# A nanobody against the helical face of ribosomal protein uL22

An aspartate stood out on one helix of large ribosomal subunit protein uL22, placing a negative charge beside a shallow patch of alanines, isoleucine and valine. That patch, bordered by amide side chains and the lysines of a neighbouring helix, was the site approached by the nanobody.

Target sequence: MPIRAIHRNFGMSPSKVRRLLHLIKGKPVNDAIAAIQVSPSPAAKALVKVIKSAVANAENNAMMNPDSLKIVEAFANEALKLKRYRPQSRGRISPIIRRSCHITIGVDEEVSNGS

Starting nanobody: QVQLVESGGGSVQAGGSLRLSCAASGRTSSILLIAWFRQAPGKERENVAVINWGDGNTYYAESVKGRFTISRDNAKNTVYLQMNSLKPEDTAVYYCAAWASDSRGDDDYGPFSYWGQGTQVTVSS

Predicted complex (target, then binder):
Amino acid sequence: MPIRAIHRNFGMSPSKVRRLLHLIKGKPVNDAIAAIQVSPSPAAKALVKVIKSAVANAENNAMMNPDSLKIVEAFANEALKLKRYRPQSRGRISPIIRRSCHITIGVDEEVSNGS
Amino acid sequence: QVQLVESGGGSVQAGGSLRLSCAASGRTSSILLIAWFRQAPGKERENVAVINWGDGNTYYAESVKGRFTISRDNAKNTVYLQMNSLKPEDTAVYYCAAWASDSRGDDDYGPFSYWGQGTQVTVSS
């Protein structure tokens, strides 16, 4: 069973996050971090933190070697849509819909062929 | 421990080229990634290129893709950043950074916990 970390309610739509998730799914953790580290987007920074959390969970809770981990799960689910209303002024109210997602990263030890 | 020393900075005109070098020493067998970062005055430090020490895979920021090339010379434990078609916005202090298996990077720059002192690159119009 993969060792997971979840970043709940990240304030970006799932589609924007999934673009970055495709870059990292199936990669060794080293390459996954390298691939997204060069992106300035807030989603990329959040993903690096989630990956680091998953690695720390694997090291601390499952006694895995951080250097041998790969990304086996990388997905974003849409979180609850929240309607916000602007503070009332001039007698008008405008609804604001803020999209968010839950980011899940799972890591497991790299399976080598042989030896 | 890993030590990193940058060199090759300087001044050039727009459209010119420079090659930065990063010499790694110490426990270089523990290195996983080498990266180049840059920091312009008043801006946050940004990652521009990364190379996987083991397999040589390279990754680039969109702002430099096609103009910068990161490479390595395993015989000398040296990583290069070839910077072509330089623009005034490339002006910054450039830093070499390493992620090594014996380190815990927990700052805003990912896993990178070993840093050089930086080398200035200035691109004039």

Every structure and binding outcome here was computed, and nothing was measured in the laboratory. Residues are numbered sequentially along each chain, without an antibody numbering scheme. Mutations were always in the nanobody, and each candidate was built on and compared with the baseline, the best design up to that point.

## The helical face and its flanking lysines

Asp107→Glu was predicted to leave binding about the same. In CDR3, the aspartate had only grazed target Lys52, whereas the longer glutamate lay against target Lys49 and formed a salt bridge with it. Exposed charge pairs often earn little because water already solvates both partners, which may explain the result. The starting design remained the baseline.

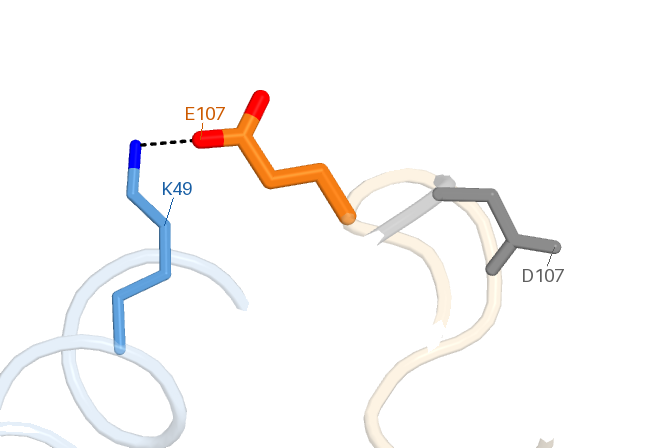
Asp107→Glu near target Lys49, with the old binder overlaid on the new pose and, as in all close-ups, the old side chain gray, the new one orange and target residues blue. The close-ups each come from a single predicted structure, whose polar contacts are dashed; some don't hold up in repeat predictions, and the text doesn't count them.

Tyr59→Phe was predicted to be harmless, though no improvement. The CDR2 ring still covered target Ala34 and Ala35 and now also met target Asp31, to which binder Asn57 gained a hydrogen bond. The hydroxyl therefore seemed dispensable, but the baseline kept its tyrosine.

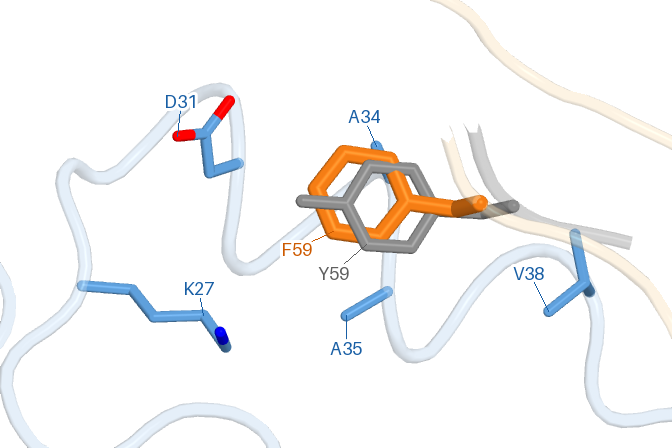
Tyr59→Phe with target Asp31, Ala34 and Ala35.

Leu33→Ile was predicted to weaken binding greatly and was dropped. The CDR1 leucine had rested against target Asn30 and Ala34, and with isoleucine no reliable complex emerged. These side chains are isomers, but isoleucine branches closer to the backbone, so this spot probably depended on shape as well as hydrophobicity.

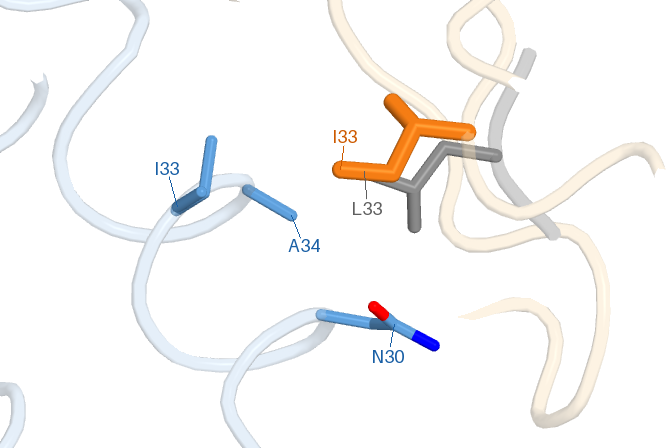
Leu33→Ile with target Asn30, Ile33 and Ala34.

Phe112→Ile brought a large predicted loss and was discarded. The CDR3 phenylalanine had lain against target Gln37, while the mutant could not be placed with confidence. A flat ring offers a glutamine a broad surface, which a smaller, branched side chain presumably could not supply.

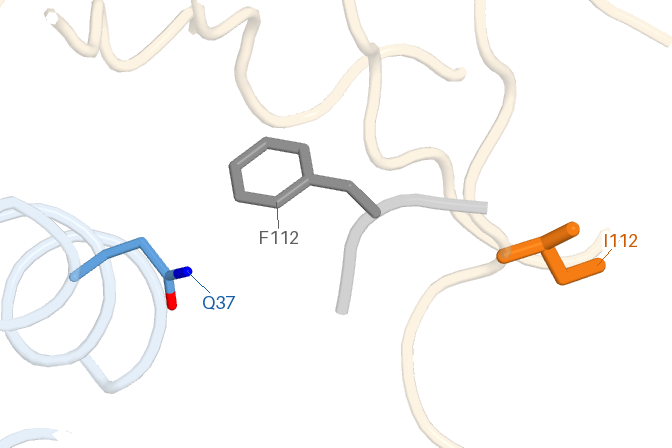
Phe112→Ile beside target Gln37, with the variant overlaid on the earlier design's pose.

## CDR2, CDR3 and the surface around target Asp31

Gly54→Asn made no appreciable difference to predicted binding. Neither residue held a steady contact with the target, although binder Val50 picked up one with target Gln37. This CDR2 position apparently had room for a side chain but gave it little to do, and the baseline stood.

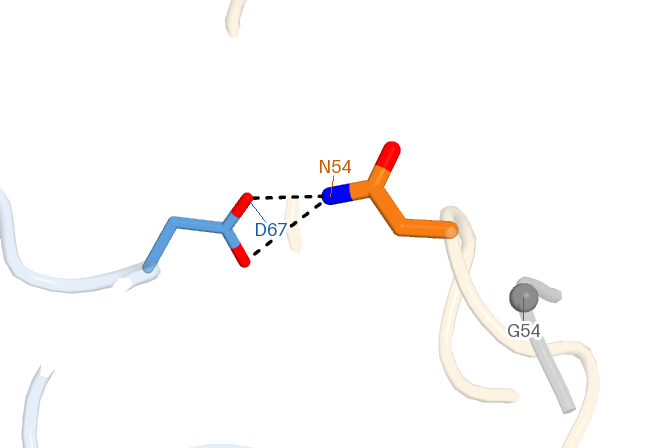
Gly54→Asn with target Asp67.

With Tyr59→Asp, the nanobody was predicted to bind far worse. The ring that had covered target Ala34 and Ala35 was gone, and no dependable binding arrangement remained. A short carboxylate would cover those methyl groups poorly and might also repel target Asp31. Tyrosine was retained.

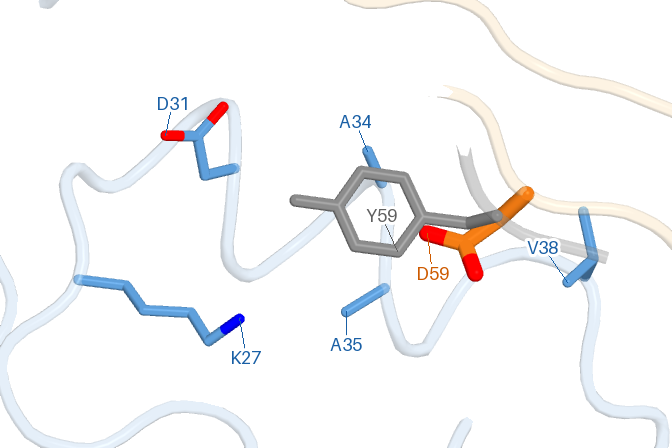
Tyr59→Asp with target Asp31, Ala34 and Ala35.

Val50→Tyr/Gly105→Tyr was predicted to be severely harmful and was set aside. Binder Val50 had sat against target Ala34, and the backbone of binder Gly105 had hydrogen-bonded to target Lys52; the double mutant had no trustworthy placement. A bulky ring could have crowded the helix, or losing glycine could have strained CDR3, but neither mutation was tested alone.

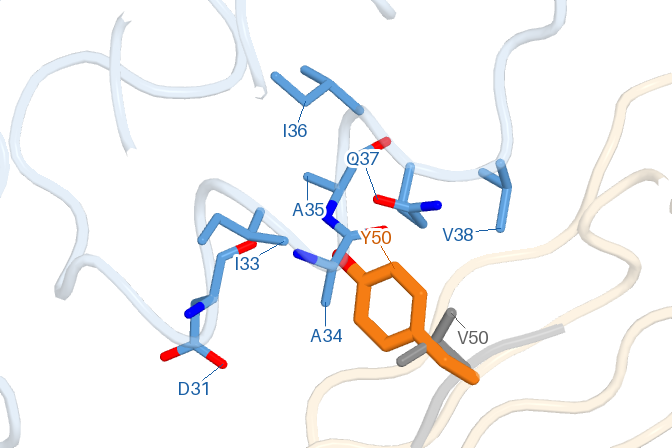
Val50→Tyr with target Ala34, Gln37 and Val38, the variant overlaid on the earlier design's pose.

For Trp99→Ser, predicted binding was essentially unchanged. The CDR3 tryptophan had pressed against target Asn30 and Ile33, whereas serine made no lasting contact. Losing so large a side chain at no evident cost suggested that its packing had contributed little overall. The baseline was not replaced.

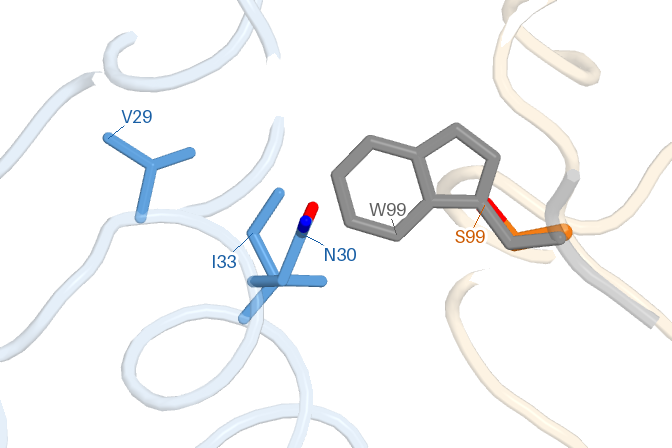
Trp99→Ser with target Val29, Asn30 and Ile33.

Asp55→Asn was predicted to strengthen binding. The binder's aspartate had sat close to target Asp31, setting one negative charge against another. Asparagine, similar in size but neutral, hydrogen-bonded to that carboxylate instead, and binder Asn57 gained a bond to it too. Exchanging repulsion for a hydrogen-bond donor was the likely benefit, and this candidate became the baseline.

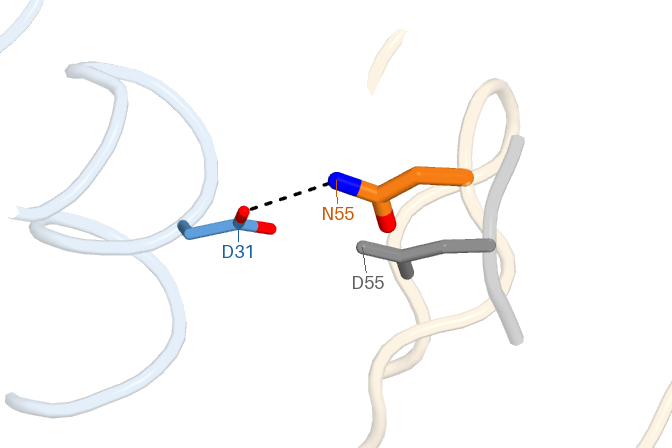
Asp55→Asn facing target Asp31.

## The rim near target Asp67 and the helix contacts

Leu32→Tyr/Phe112→Tyr yielded neither a predicted gain nor a loss. In CDR1, leucine had scarcely reached target Asn30 and Asp67, while Tyr32 lay against both and hydrogen-bonded to the aspartate. Binder Tyr112 kept the packing on target Gln37 and added a hydrogen bond, but binder Asn47 and the backbone of binder Tyr109 lost their contacts with that glutamine. These shifts may have offset one another, and the pair was not kept.

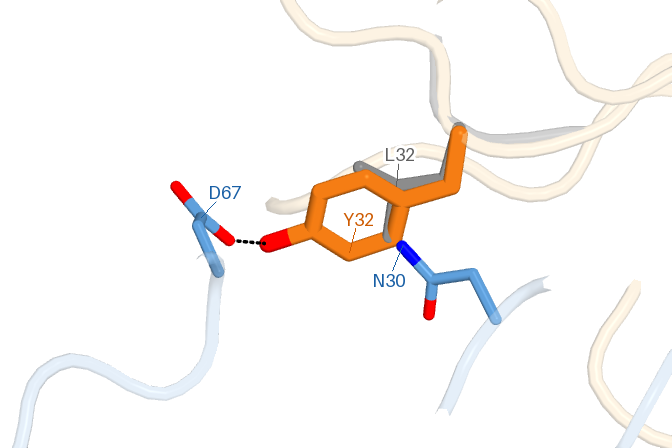
Leu32→Tyr with target Asn30 and Asp67.

Tyr59→Arg was predicted to weaken binding sharply and was rejected. The ring's contacts with target Ala34 and Ala35 gave way to an uncertain complex, even though a positive charge might have seemed attractive near target Asp31. Since phenylalanine had been tolerated and both charges had not, the alanine patch appeared to favor an uncharged ring.

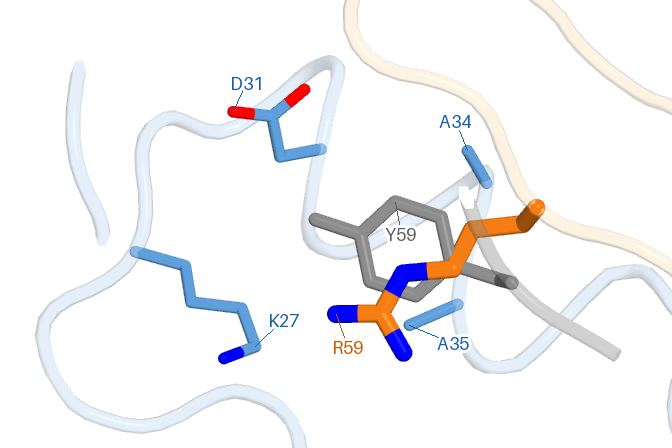
Tyr59→Arg with target Asp31, Ala34 and Ala35.

Arg104→Lys was predicted to be neutral and was not adopted. The arginine had formed a salt bridge with target Glu59 in the starting design, but in this baseline it only brushed target Lys52. Lysine found no consistent partner, while binder Gly105 regained its backbone hydrogen bond to target Lys52. The side chain at 104 seemed peripheral.

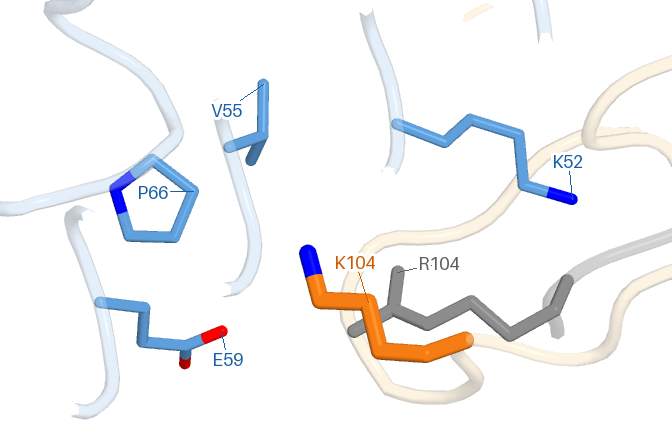
Arg104→Lys with target Lys52 and Glu59.

Leu32→Tyr, made alone, was predicted to bind better and became the baseline. Where leucine had made only glancing contact, the ring settled against target Asn30, Pro66 and Asp67, plausibly filling a gap at the rim. This candidate differed from the earlier double mutant only in keeping Phe112, suggesting that tyrosine at 112 had cancelled the benefit.

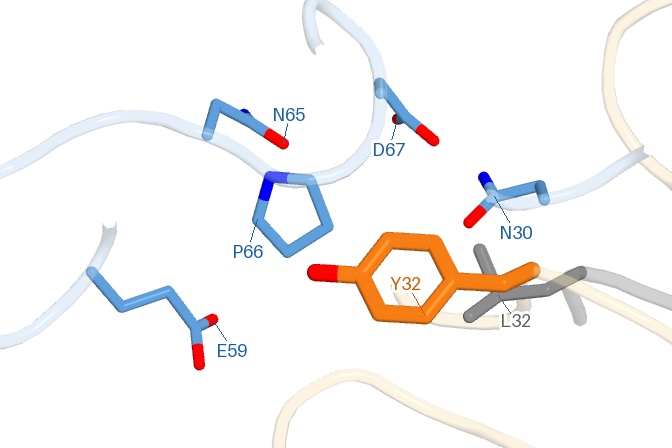
Leu32→Tyr with target Asn30, Pro66 and Asp67.

## The surface around target Asn30 and Ile33

Tyr32→Asn/Trp99→Phe was predicted to bind about as well as the baseline, which stayed in place. Binder Asn32 lost the contact with target Pro66 but still met target Asn30 and hydrogen-bonded to target Asp67. Binder Phe99 touched target Asn30 and Ile33 more lightly than tryptophan had, and the backbone bond from binder Gly105 to target Lys52 reappeared. A polar contact may have substituted for the ring at 32, or one mutation may have compensated for the other.

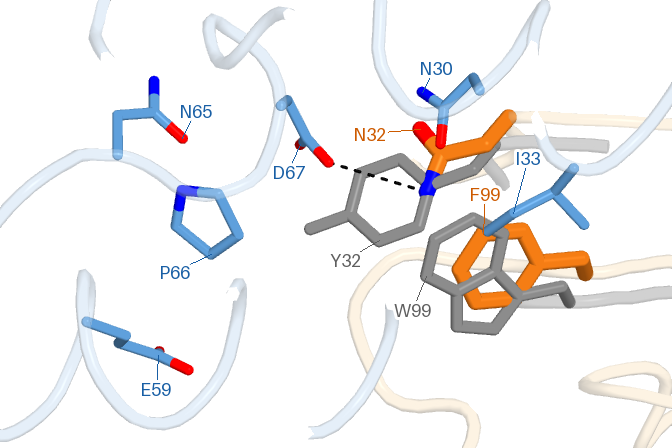
Tyr32→Asn/Trp99→Phe with target Asn30, Ile33 and Asp67.

Gly54→Asn/Trp99→Tyr gave a predicted gain, and both mutations entered the baseline. Binder Asn54 just reached target Asp67, where glycine had made no stable contact. Binder Tyr99 only skimmed target Asn30 and Ile33, against which tryptophan had packed. These faint contacts did not explain the improvement, and this comparison alone could not assign it to either mutation.

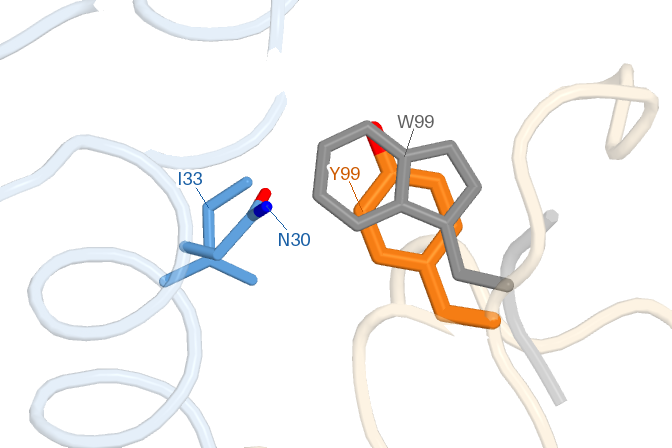
Trp99→Tyr with target Asn30 and Ile33.

Tyr99→Trp was predicted to weaken binding and was not carried forward. Tryptophan restored the fuller packing on target Asn30 and Ile33, and binder Tyr32 regained contact with target Pro66, yet the design fared worse. Because Asn54 stayed, this reversal isolated a preference for tyrosine over tryptophan in this background, one that the contacts did not account for.

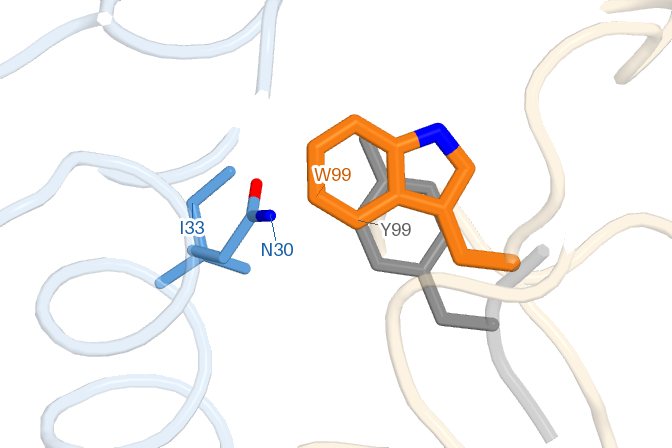
Tyr99→Trp with target Asn30 and Ile33.

## What the uL22 surface favors

The best design carried Leu32→Tyr/Gly54→Asn/Asp55→Asn/Trp99→Tyr. It was predicted to bind far better than the starting nanobody, with a confidently modelled interface.

Final nanobody: QVQLVESGGGSVQAGGSLRLSCAASGRTSSIYLIAWFRQAPGKERENVAVINWNNGNTYYAESVKGRFTISRDNAKNTVYLQMNSLKPEDTAVYYCAAYASDSRGDDDYGPFSYWGQGTQVTVSS

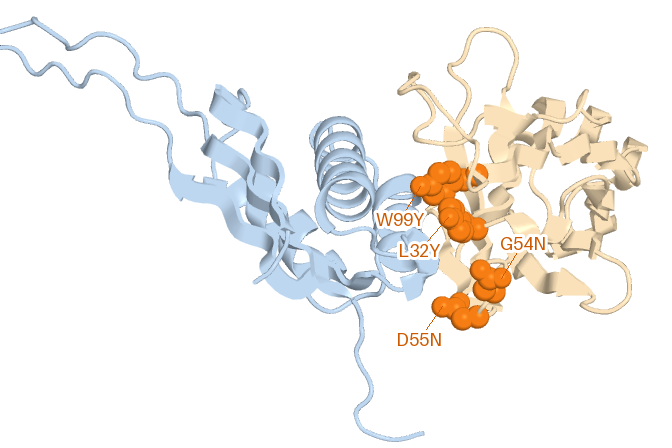
The whole final complex, with the target pale blue, the binder pale orange and side chains differing from the start shown as orange spheres.

The predictions favored a close nonpolar fit over target Ile33, Ala34 and Ala35, supplied by binder Leu33, Val50, Pro111 and an aromatic ring at 59. Around target Asp31 they favored neutral hydrogen-bond donors, with binder Asn52, Asn55, Asn57 and Tyr59 all bonding to it in the final model. Target Gln37 was best served by binder Phe112, alongside Asn47 and the Tyr109 backbone.

At the rim, tyrosine was preferred to leucine at binder position 32 and to tryptophan at 99, while the benefit of Asn54 remained unestablished. The binder's Gly105 backbone and Asp108 engaged target Lys52 and Lys45 respectively, but charge-preserving swaps at binder positions 104 and 107 offered nothing.

The predictions argued against a negative charge facing target Asp31, either charge at binder position 59, isoleucine at 33 or 112, and tyrosines at 50 and 105 together. They favored preserving the shape of the central contacts and matching the nearby aspartate with uncharged donors, over simply adding bulk or contacts.